# Fitting a helical minibinder to a nucleotidyltransferase surface

A surface that mixes hydrophobic and charged side chains poses a chemical problem: a binder must cover the oily parts without cutting the charges off from water or a suitable partner. Here, aromatic rings and leucines share the site with several carboxylates and a few basic groups. The target is a polymerase beta nucleotidyltransferase domain-containing protein from Candidatus Aminicenantes bacterium, and the binder has 65 residues.

Target sequence: MKALQEAKKLSIVLAKEFPYERAYLFGSVLKKGRFTRHSDIDIVIKDLDETLFLKAYAFLLGKSNFPVDLKPWELLDEHARKKVEGEGVVLDGEG

Starting binder: SNEQIAELRRVFKAAAEKTKQLLLEEDPDADEDDLKEIERFFDRFFNRTLKTHEEFRNLFKKKRQ

This is the structural model for those sequences.
Amino acid sequence: MKALQEAKKLSIVLAKEFPYERAYLFGSVLKKGRFTRHSDIDIVIKDLDETLFLKAYAFLLGKSNFPVDLKPWELLDEHARKKVEGEGVVLDGEG
Amino acid sequence: SNEQIAELRRVFKAAAEKTKQLLLEEDPDADEDDLKEIERFFDRFFNRTLKTHEEFRNLFKKKRQ
Repeated sequence: MKALQEAKKLSIVLAKEFPYERAYLFGSVLKKGRFTRHSDIDIVIKDLDETLFLKAYAFLLGKSNFPVDLKPWELLDEHARKKVEGEGVVLDGEG
Repeated sequence: SNEQIAELRRVFKAAAEKTKQLLLEEDPDADEDDLKEIERFFDRFFNRTLKTHEEFRNLFKKKRQ
């Protein structure tokens, strides 16, 4: 799946440029559907400094061949956090 | 900051153009309505991103109060 490979590639470069604890791939890309014009790569990021959010977002979207939605973990409610932890794919920046 | 927002807007526009190019490569019969829908998607996406940024910042403003 091109979107999953892209997400893993993005996580590697993101980890080199921005400090954060953990990132998860989540959302429509995990449904194994093909990319469509209303689909995006959903990344949930934990412990990214809020002053870096726009820079990190622009960095990711500028590097991606797919639309990227970057969501801070800290904005998620308890239900969403549990869903991301259980269903999301950890993006560990493997090099 | 206004400079970071302007940079993000430029990046969103470039992403919209890239996405339209990718659609045309996969489906050369895509019409103007398909391309316009991609533009609307990225416009909504950009606005949602700004709202997320404001919400994230507000979390830390509350802690400073």

Every structure and binding outcome here is predicted by computation rather than measured.

Initially, the binder's helix 1 lies along target Leu54, Tyr57, Ala58 and Leu61, while helix 2 runs from target Pro67 and Asp69 toward Phe53, Pro72 and Glu50. Each variant is made from, and compared with, the best design so far, called the parent sequence.

## 1. Position 56

The predicted outcome of mutating phenylalanine 56 to glutamine is a loss of binding. On helix 2, both side chains lie against target Glu50, Phe53 and Pro72. A neutral amide probably gives up hydrophobic burial while offering little in return. Elsewhere, binder Lys18 loses target Asn65, and binder Phe41 loses target His38.

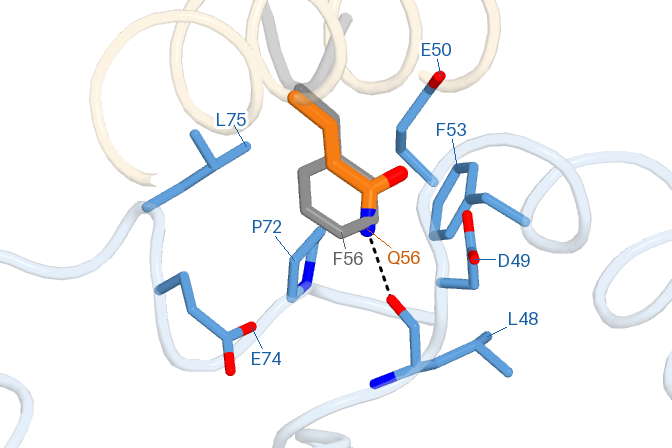
Phenylalanine 56 (gray) to glutamine (orange), with target residues including Glu50, Phe53 and Pro72 in blue. Throughout, dashed lines are the polar contacts of just the one model drawn; the text follows the consensus of the predictions, so the two can differ.

## 2. Position 53

For histidine 53 to arginine, predicted binding stays about level with the parent sequence, which is kept. Either helix 2 residue rests on target Phe53 and Leu54, suggesting that arginine's hydrocarbon stem can stand in for the ring.

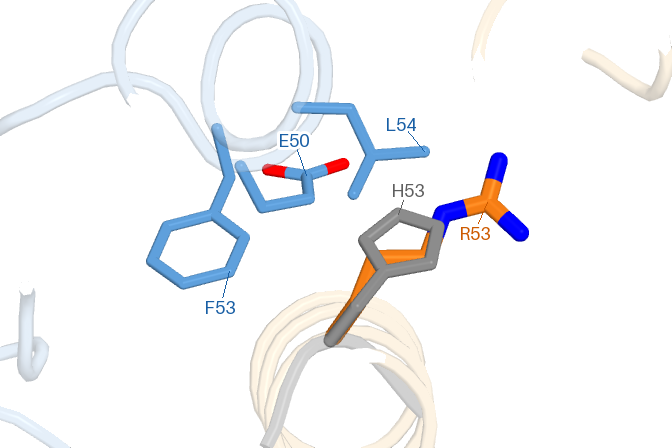
Histidine 53 to arginine, beside target Glu50, Phe53 and Leu54.

## 3. Position 56

Changing phenylalanine 56 to aspartate seems to hurt modelled binding badly. No reliable bound arrangement emerges, so the new contacts are unknown. Plausibly, the mutation uncovers target Phe53 and Pro72 while putting a repulsive charge beside target Glu50.

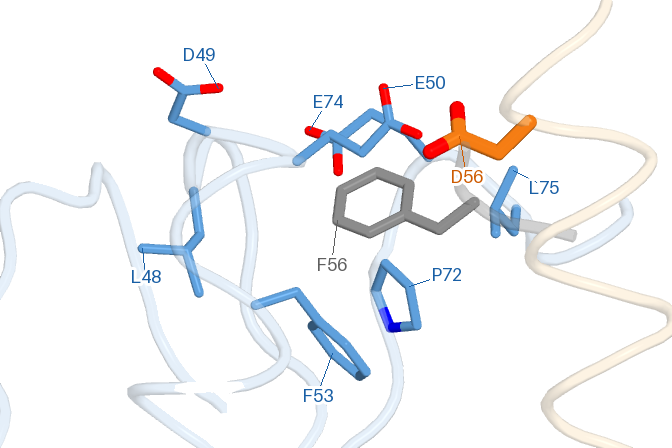
Phenylalanine 56 to aspartate, with target Glu50, Phe53, Pro72 and Glu74.

## 4. Positions 37, 48 and 57

The computed verdict on glutamate 37 to glycine, arginine 48 to glutamine and arginine 57 to isoleucine is essentially unchanged binding. Along helix 2, position 48 loses its salt bridges to target Asp40 and Asp69, while Ile57 settles against target Glu50, which arginine only grazes. Position 37 has no lasting contact either way. The effects may cancel or may each be small, and none of the mutations is retained.

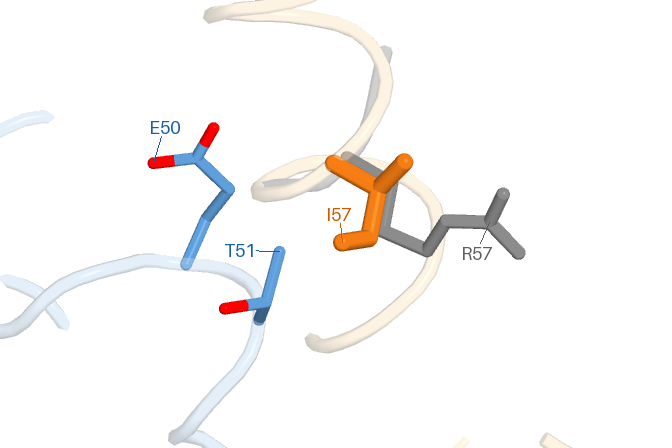
Arginine 57 to isoleucine, near target Glu50 and Thr51.

## 5. Positions 37, 55 and 57

The expectation is that glutamate 37 to aspartate, glutamate 55 to leucine and arginine 57 to histidine leave binding much the same. Binder Leu55 keeps glutamate's contact with target Leu75, and position 37 stays unengaged. Binder His57 gains a hydrogen bond to target Glu50, perhaps merely replacing one to water. The parent sequence stands.

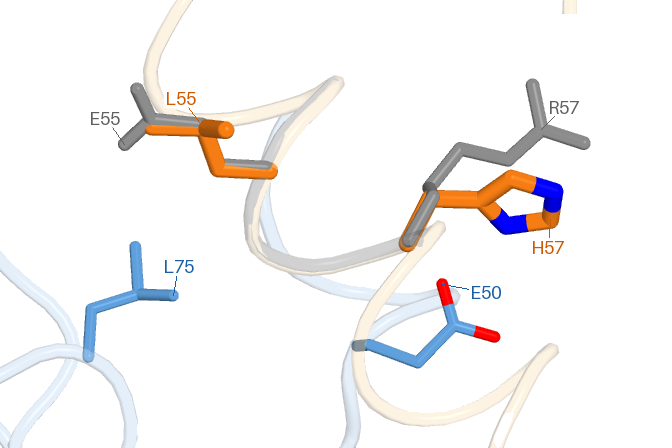
Glutamate 55 to leucine and arginine 57 to histidine, with target Glu50 and Leu75.

## 6. Positions 5, 18 and 53

The predicted outcome of isoleucine 5 to valine, lysine 18 to histidine and histidine 53 to tyrosine is no real change, so they are set aside. On helix 1, position 5 still skims target Leu54, and position 18 loosens its contact with target Asn65. Binder Tyr53 covers target Phe53 and Leu54 as histidine does.

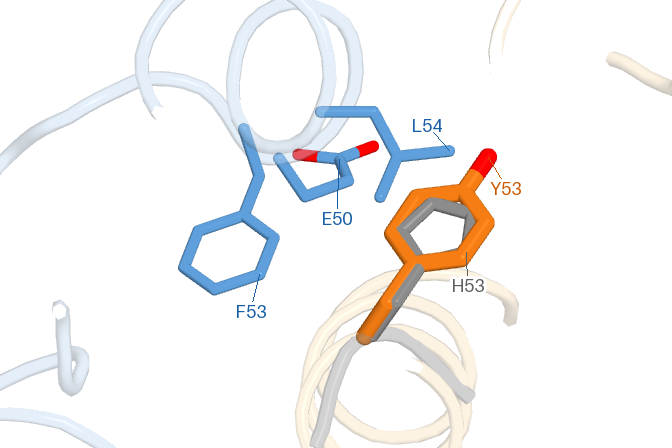
Histidine 53 to tyrosine, beside target Glu50, Phe53 and Leu54.

## 7. Position 19

With threonine 19 to aspartate, computed binding holds roughly steady, and threonine stays. This helix 1 position trades a glancing contact with target Pro67 for one with target Arg37. The charges are complementary, but apparently meet too loosely to matter.

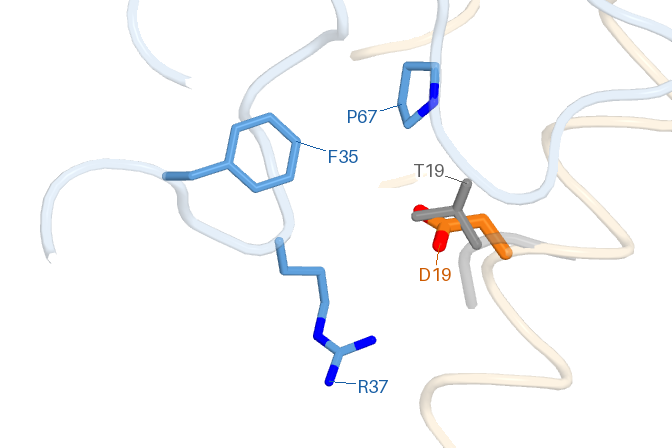
Threonine 19 to aspartate, near target Phe35, Arg37 and Pro67.

## 8. Position 4

Changing glutamine 4 to aspartate seems to help predicted binding. Near the start of helix 1, Asp4 preserves the packing against target Leu54 and Lys55 and adds a salt bridge to that lysine. Pairing charges at an established contact is the likely benefit. Asp4 enters the parent sequence.

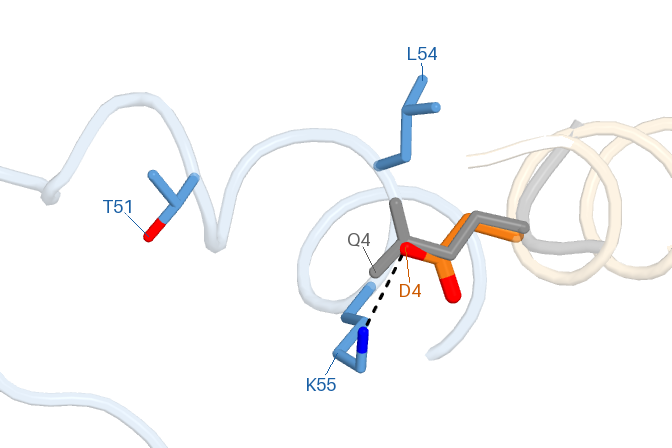
Glutamine 4 to aspartate, with target Thr51, Leu54 and Lys55.

## 9. Positions 11, 22 and 45

The modelled verdict on valine 11 to alanine, leucine 22 to glutamine and phenylalanine 45 to methionine is improved binding. On helix 1, the smaller Ala11 still meets target Ala58 and Leu61. Binder Gln22 hydrogen-bonds to the backbone of target Asn65, which leucine only brushes. On helix 2, Met45 keeps target Asp69 but lets go of Val68.

Elsewhere, binder Thr49 gains target Phe53, binder Ala15 loses its packing against target Leu61, and binder Asp4 loses its salt bridge. The new hydrogen bond may contribute, but no mutation can be credited alone. All three are carried forward.

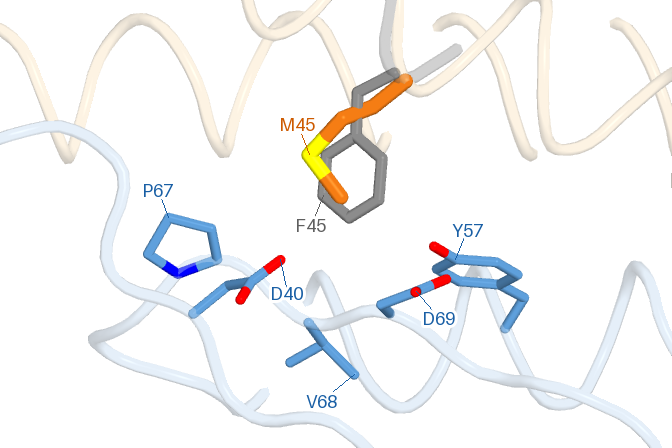
Phenylalanine 45 to methionine, among target Tyr57, Pro67, Val68 and Asp69.

## 10. Positions 7, 12 and 18

The expectation is that glutamate 7 to aspartate, phenylalanine 12 to glutamate and lysine 18 to aspartate weaken binding. On helix 1, Phe12 covers target Tyr57 and Leu61, whereas Glu12 scarcely reaches the leucine. Position 7 loses a faint contact with target Ala58, and positions 18 and 22 lose their hydrogen bonds to the backbone of target Ser64 and Asn65.

The salt bridge from binder Asp4 returns without rescuing the variant. A carboxylate facing a hydrophobic patch is a likely cost, though it is not tested separately.

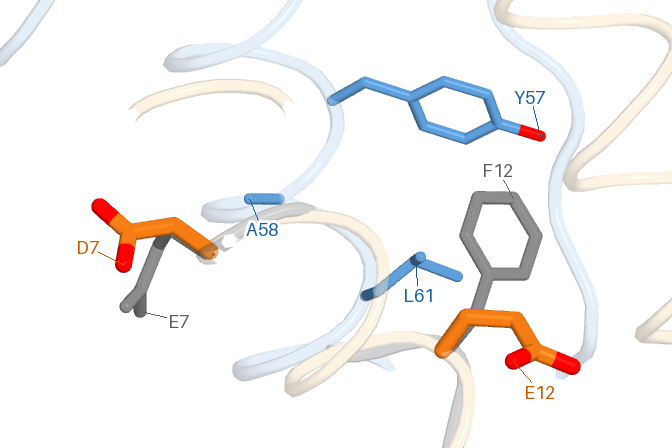
Phenylalanine 12 to glutamate and glutamate 7 to aspartate, with target Tyr57, Ala58 and Leu61.

## 11. Position 53

For histidine 53 to phenylalanine, predicted binding remains about that of the parent sequence, so histidine stays. The new ring meets the same target residues, Phe53 and Leu54, and its greater hydrophobicity brings no evident benefit. Binder Thr19 picks up target Phe35, while binder Thr49 loses target Phe53.

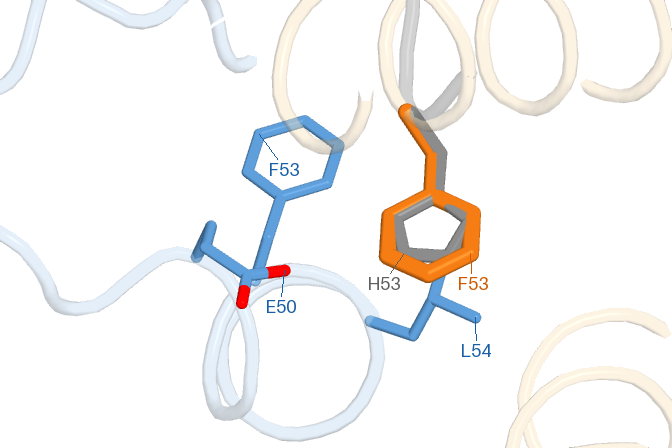
Binder histidine 53 to phenylalanine, beside target Glu50, Phe53 and Leu54.

## 12. Positions 49, 56 and 60

Changing threonine 49 to alanine, phenylalanine 56 to arginine and phenylalanine 60 to alanine seems to help computed binding. On helix 2, Ala49 still touches target Tyr57, but gives up the hydrogen bond to it and contact with target Phe53. Binder Ala60 stays against target Glu50. Binder Arg56 loses target Phe53, keeps Glu50 and Pro72, and forms a salt bridge with target Glu74.

Charge offers a consistent reading of position 56: among these acidic neighbors, arginine may repay the loss of the ring, whereas glutamine does not and aspartate adds repulsion. The alanines could also contribute. All three mutations join the parent sequence.

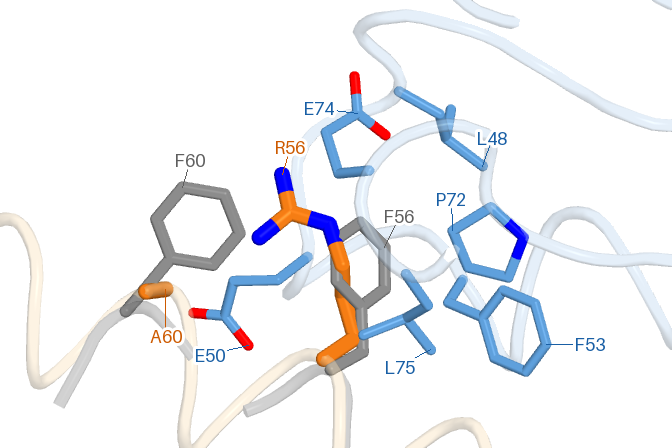
Phenylalanine 56 to arginine and phenylalanine 60 to alanine, with target Glu50, Phe53, Pro72 and Glu74.

## 13. Positions 5, 11 and 37

The predicted verdict on isoleucine 5 to tryptophan, alanine 11 to phenylalanine and glutamate 37 to tyrosine is greatly reduced binding. Position 5 still only grazes target Leu54, and position 37 remains unengaged. Binder Phe11 reaches target Gly62 as well as Ala58 and Leu61, while binder Lys18 loses its hydrogen bond to target Ser64. A bulky ring may wedge the helices apart, although the contacts alone do not explain so large a loss.

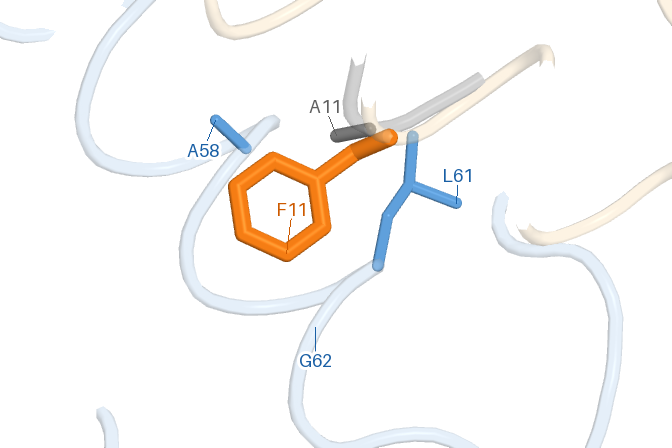
Alanine 11 to phenylalanine, facing target Ala58, Leu61 and Gly62.

## 14. Positions 7, 19 and 48

The expectation is that glutamate 7 to leucine, threonine 19 to glutamine and arginine 48 to lysine leave binding largely unchanged. Binder Lys48 preserves the salt bridge to target Asp69. Binder Leu7 firms up a marginal contact with target Ala58, and the previously unengaged position 19 hydrogen-bonds to the backbone of target Asn65. Why these additions bring no gain is unclear. The parent sequence is kept.

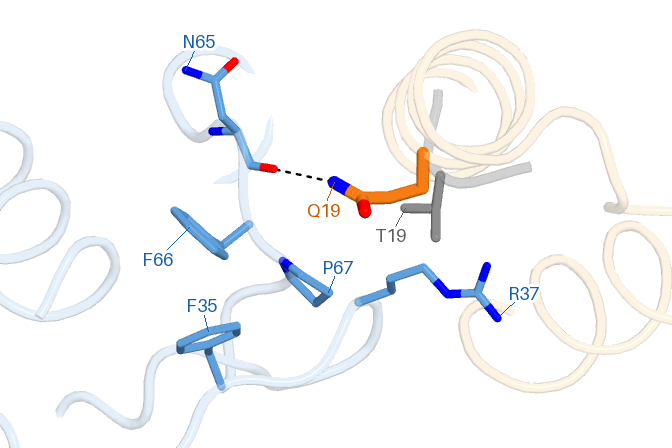
Threonine 19 to glutamine, near target Phe35, Asn65 and Pro67.

## 15. Positions 12, 15 and 48

The modelled outcome of phenylalanine 12 to valine, alanine 15 to isoleucine and arginine 48 to tryptophan is a large loss of binding. The variant cannot be placed reliably, so only the old contacts offer clues. Valine may be too short to cover target Tyr57 and Leu61, and isoleucine may crowd that leucine, which alanine just brushes. Tryptophan cannot form the salt bridge to target Asp69. Any of these could contribute.

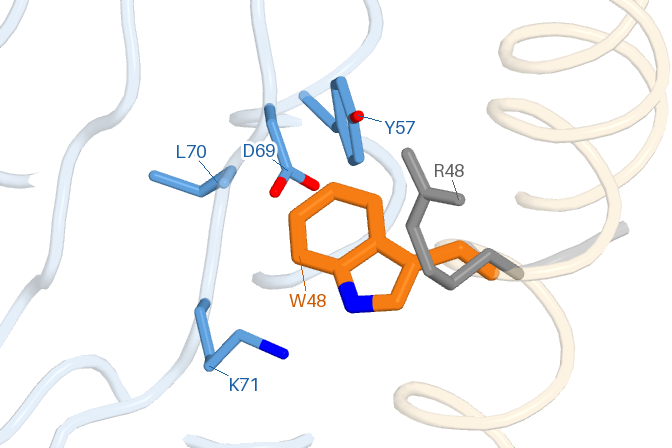
Arginine 48 to tryptophan, overlaid on the parent sequence's pose, with target Tyr57, Asp69, Leu70 and Lys71.

## 16. Positions 12, 29 and 52

With phenylalanine 12 to methionine, aspartate 29 to glutamate and threonine 52 to leucine, predicted binding is about unchanged, and none is adopted. Binder Met12 still covers target Tyr57 and Leu61, suggesting that a long hydrophobic chain can replace the ring. Loop position 29 has no stable contact either way. On helix 2, Leu52 keeps target Phe53 and Pro72 and adds Lys71 and Leu75, without evident advantage.

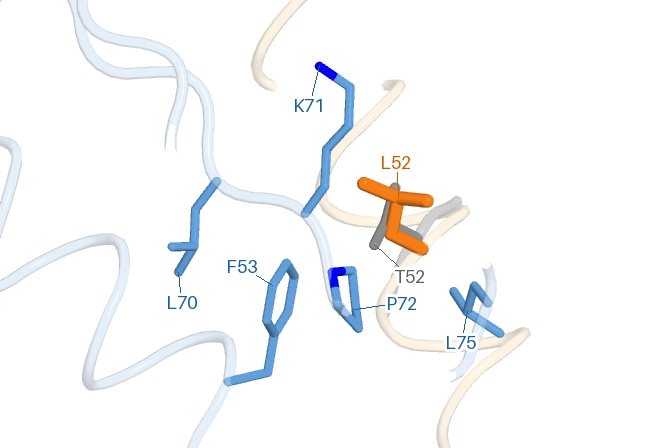
Threonine 52 to leucine, among target Phe53, Lys71, Pro72 and Leu75.

## What this target wants from a binder

The best design is variant 12, which carries Asp4, Ala11, Gln22, Met45, Ala49, Arg56 and Ala60. It is predicted to bind far better than the starting design, with a confidently modelled interface.

Final binder: SNEDIAELRRAFKAAAEKTKQQLLEEDPDADEDDLKEIERFFDRMFNRALKTHEERRNLAKKKRQ

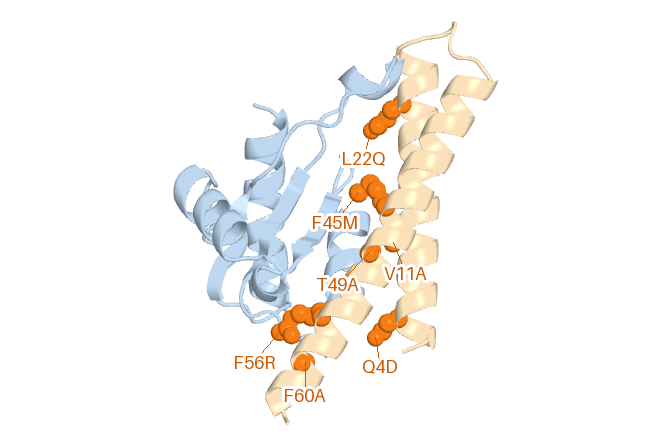
The final complex, with the target pale blue, the binder pale orange and side chains that differ from the start as orange spheres.

On binder helix 1, the predictions favor a hydrophobic face against target Tyr57, Ala58 and Leu61: the unvaried Leu8, a small residue at 11, and phenylalanine or methionine at 12. Aspartate suits position 4 beside target Lys55, although its salt bridge is absent from the final model. Binder Lys18 reaches the backbone of target Ser64.

On helix 2, the favored design keeps Phe41 and Phe42 against target Pro67, with Met45 by target Val68 and Ala49 on target Tyr57. Arginine or lysine at 48 pairs with target Asp69, though glutamine is tolerated in one combination. Positions 52 and 53 accept different side chains that cover target Phe53. Position 56 does best, alongside alanines at 49 and 60, with an arginine reaching target Glu74.

The predictions disfavor glutamine and especially aspartate at 56. With less certainty, because the mutations come in groups, they also argue against bulk at 11, a short or acidic side chain at 12, and tryptophan at 48.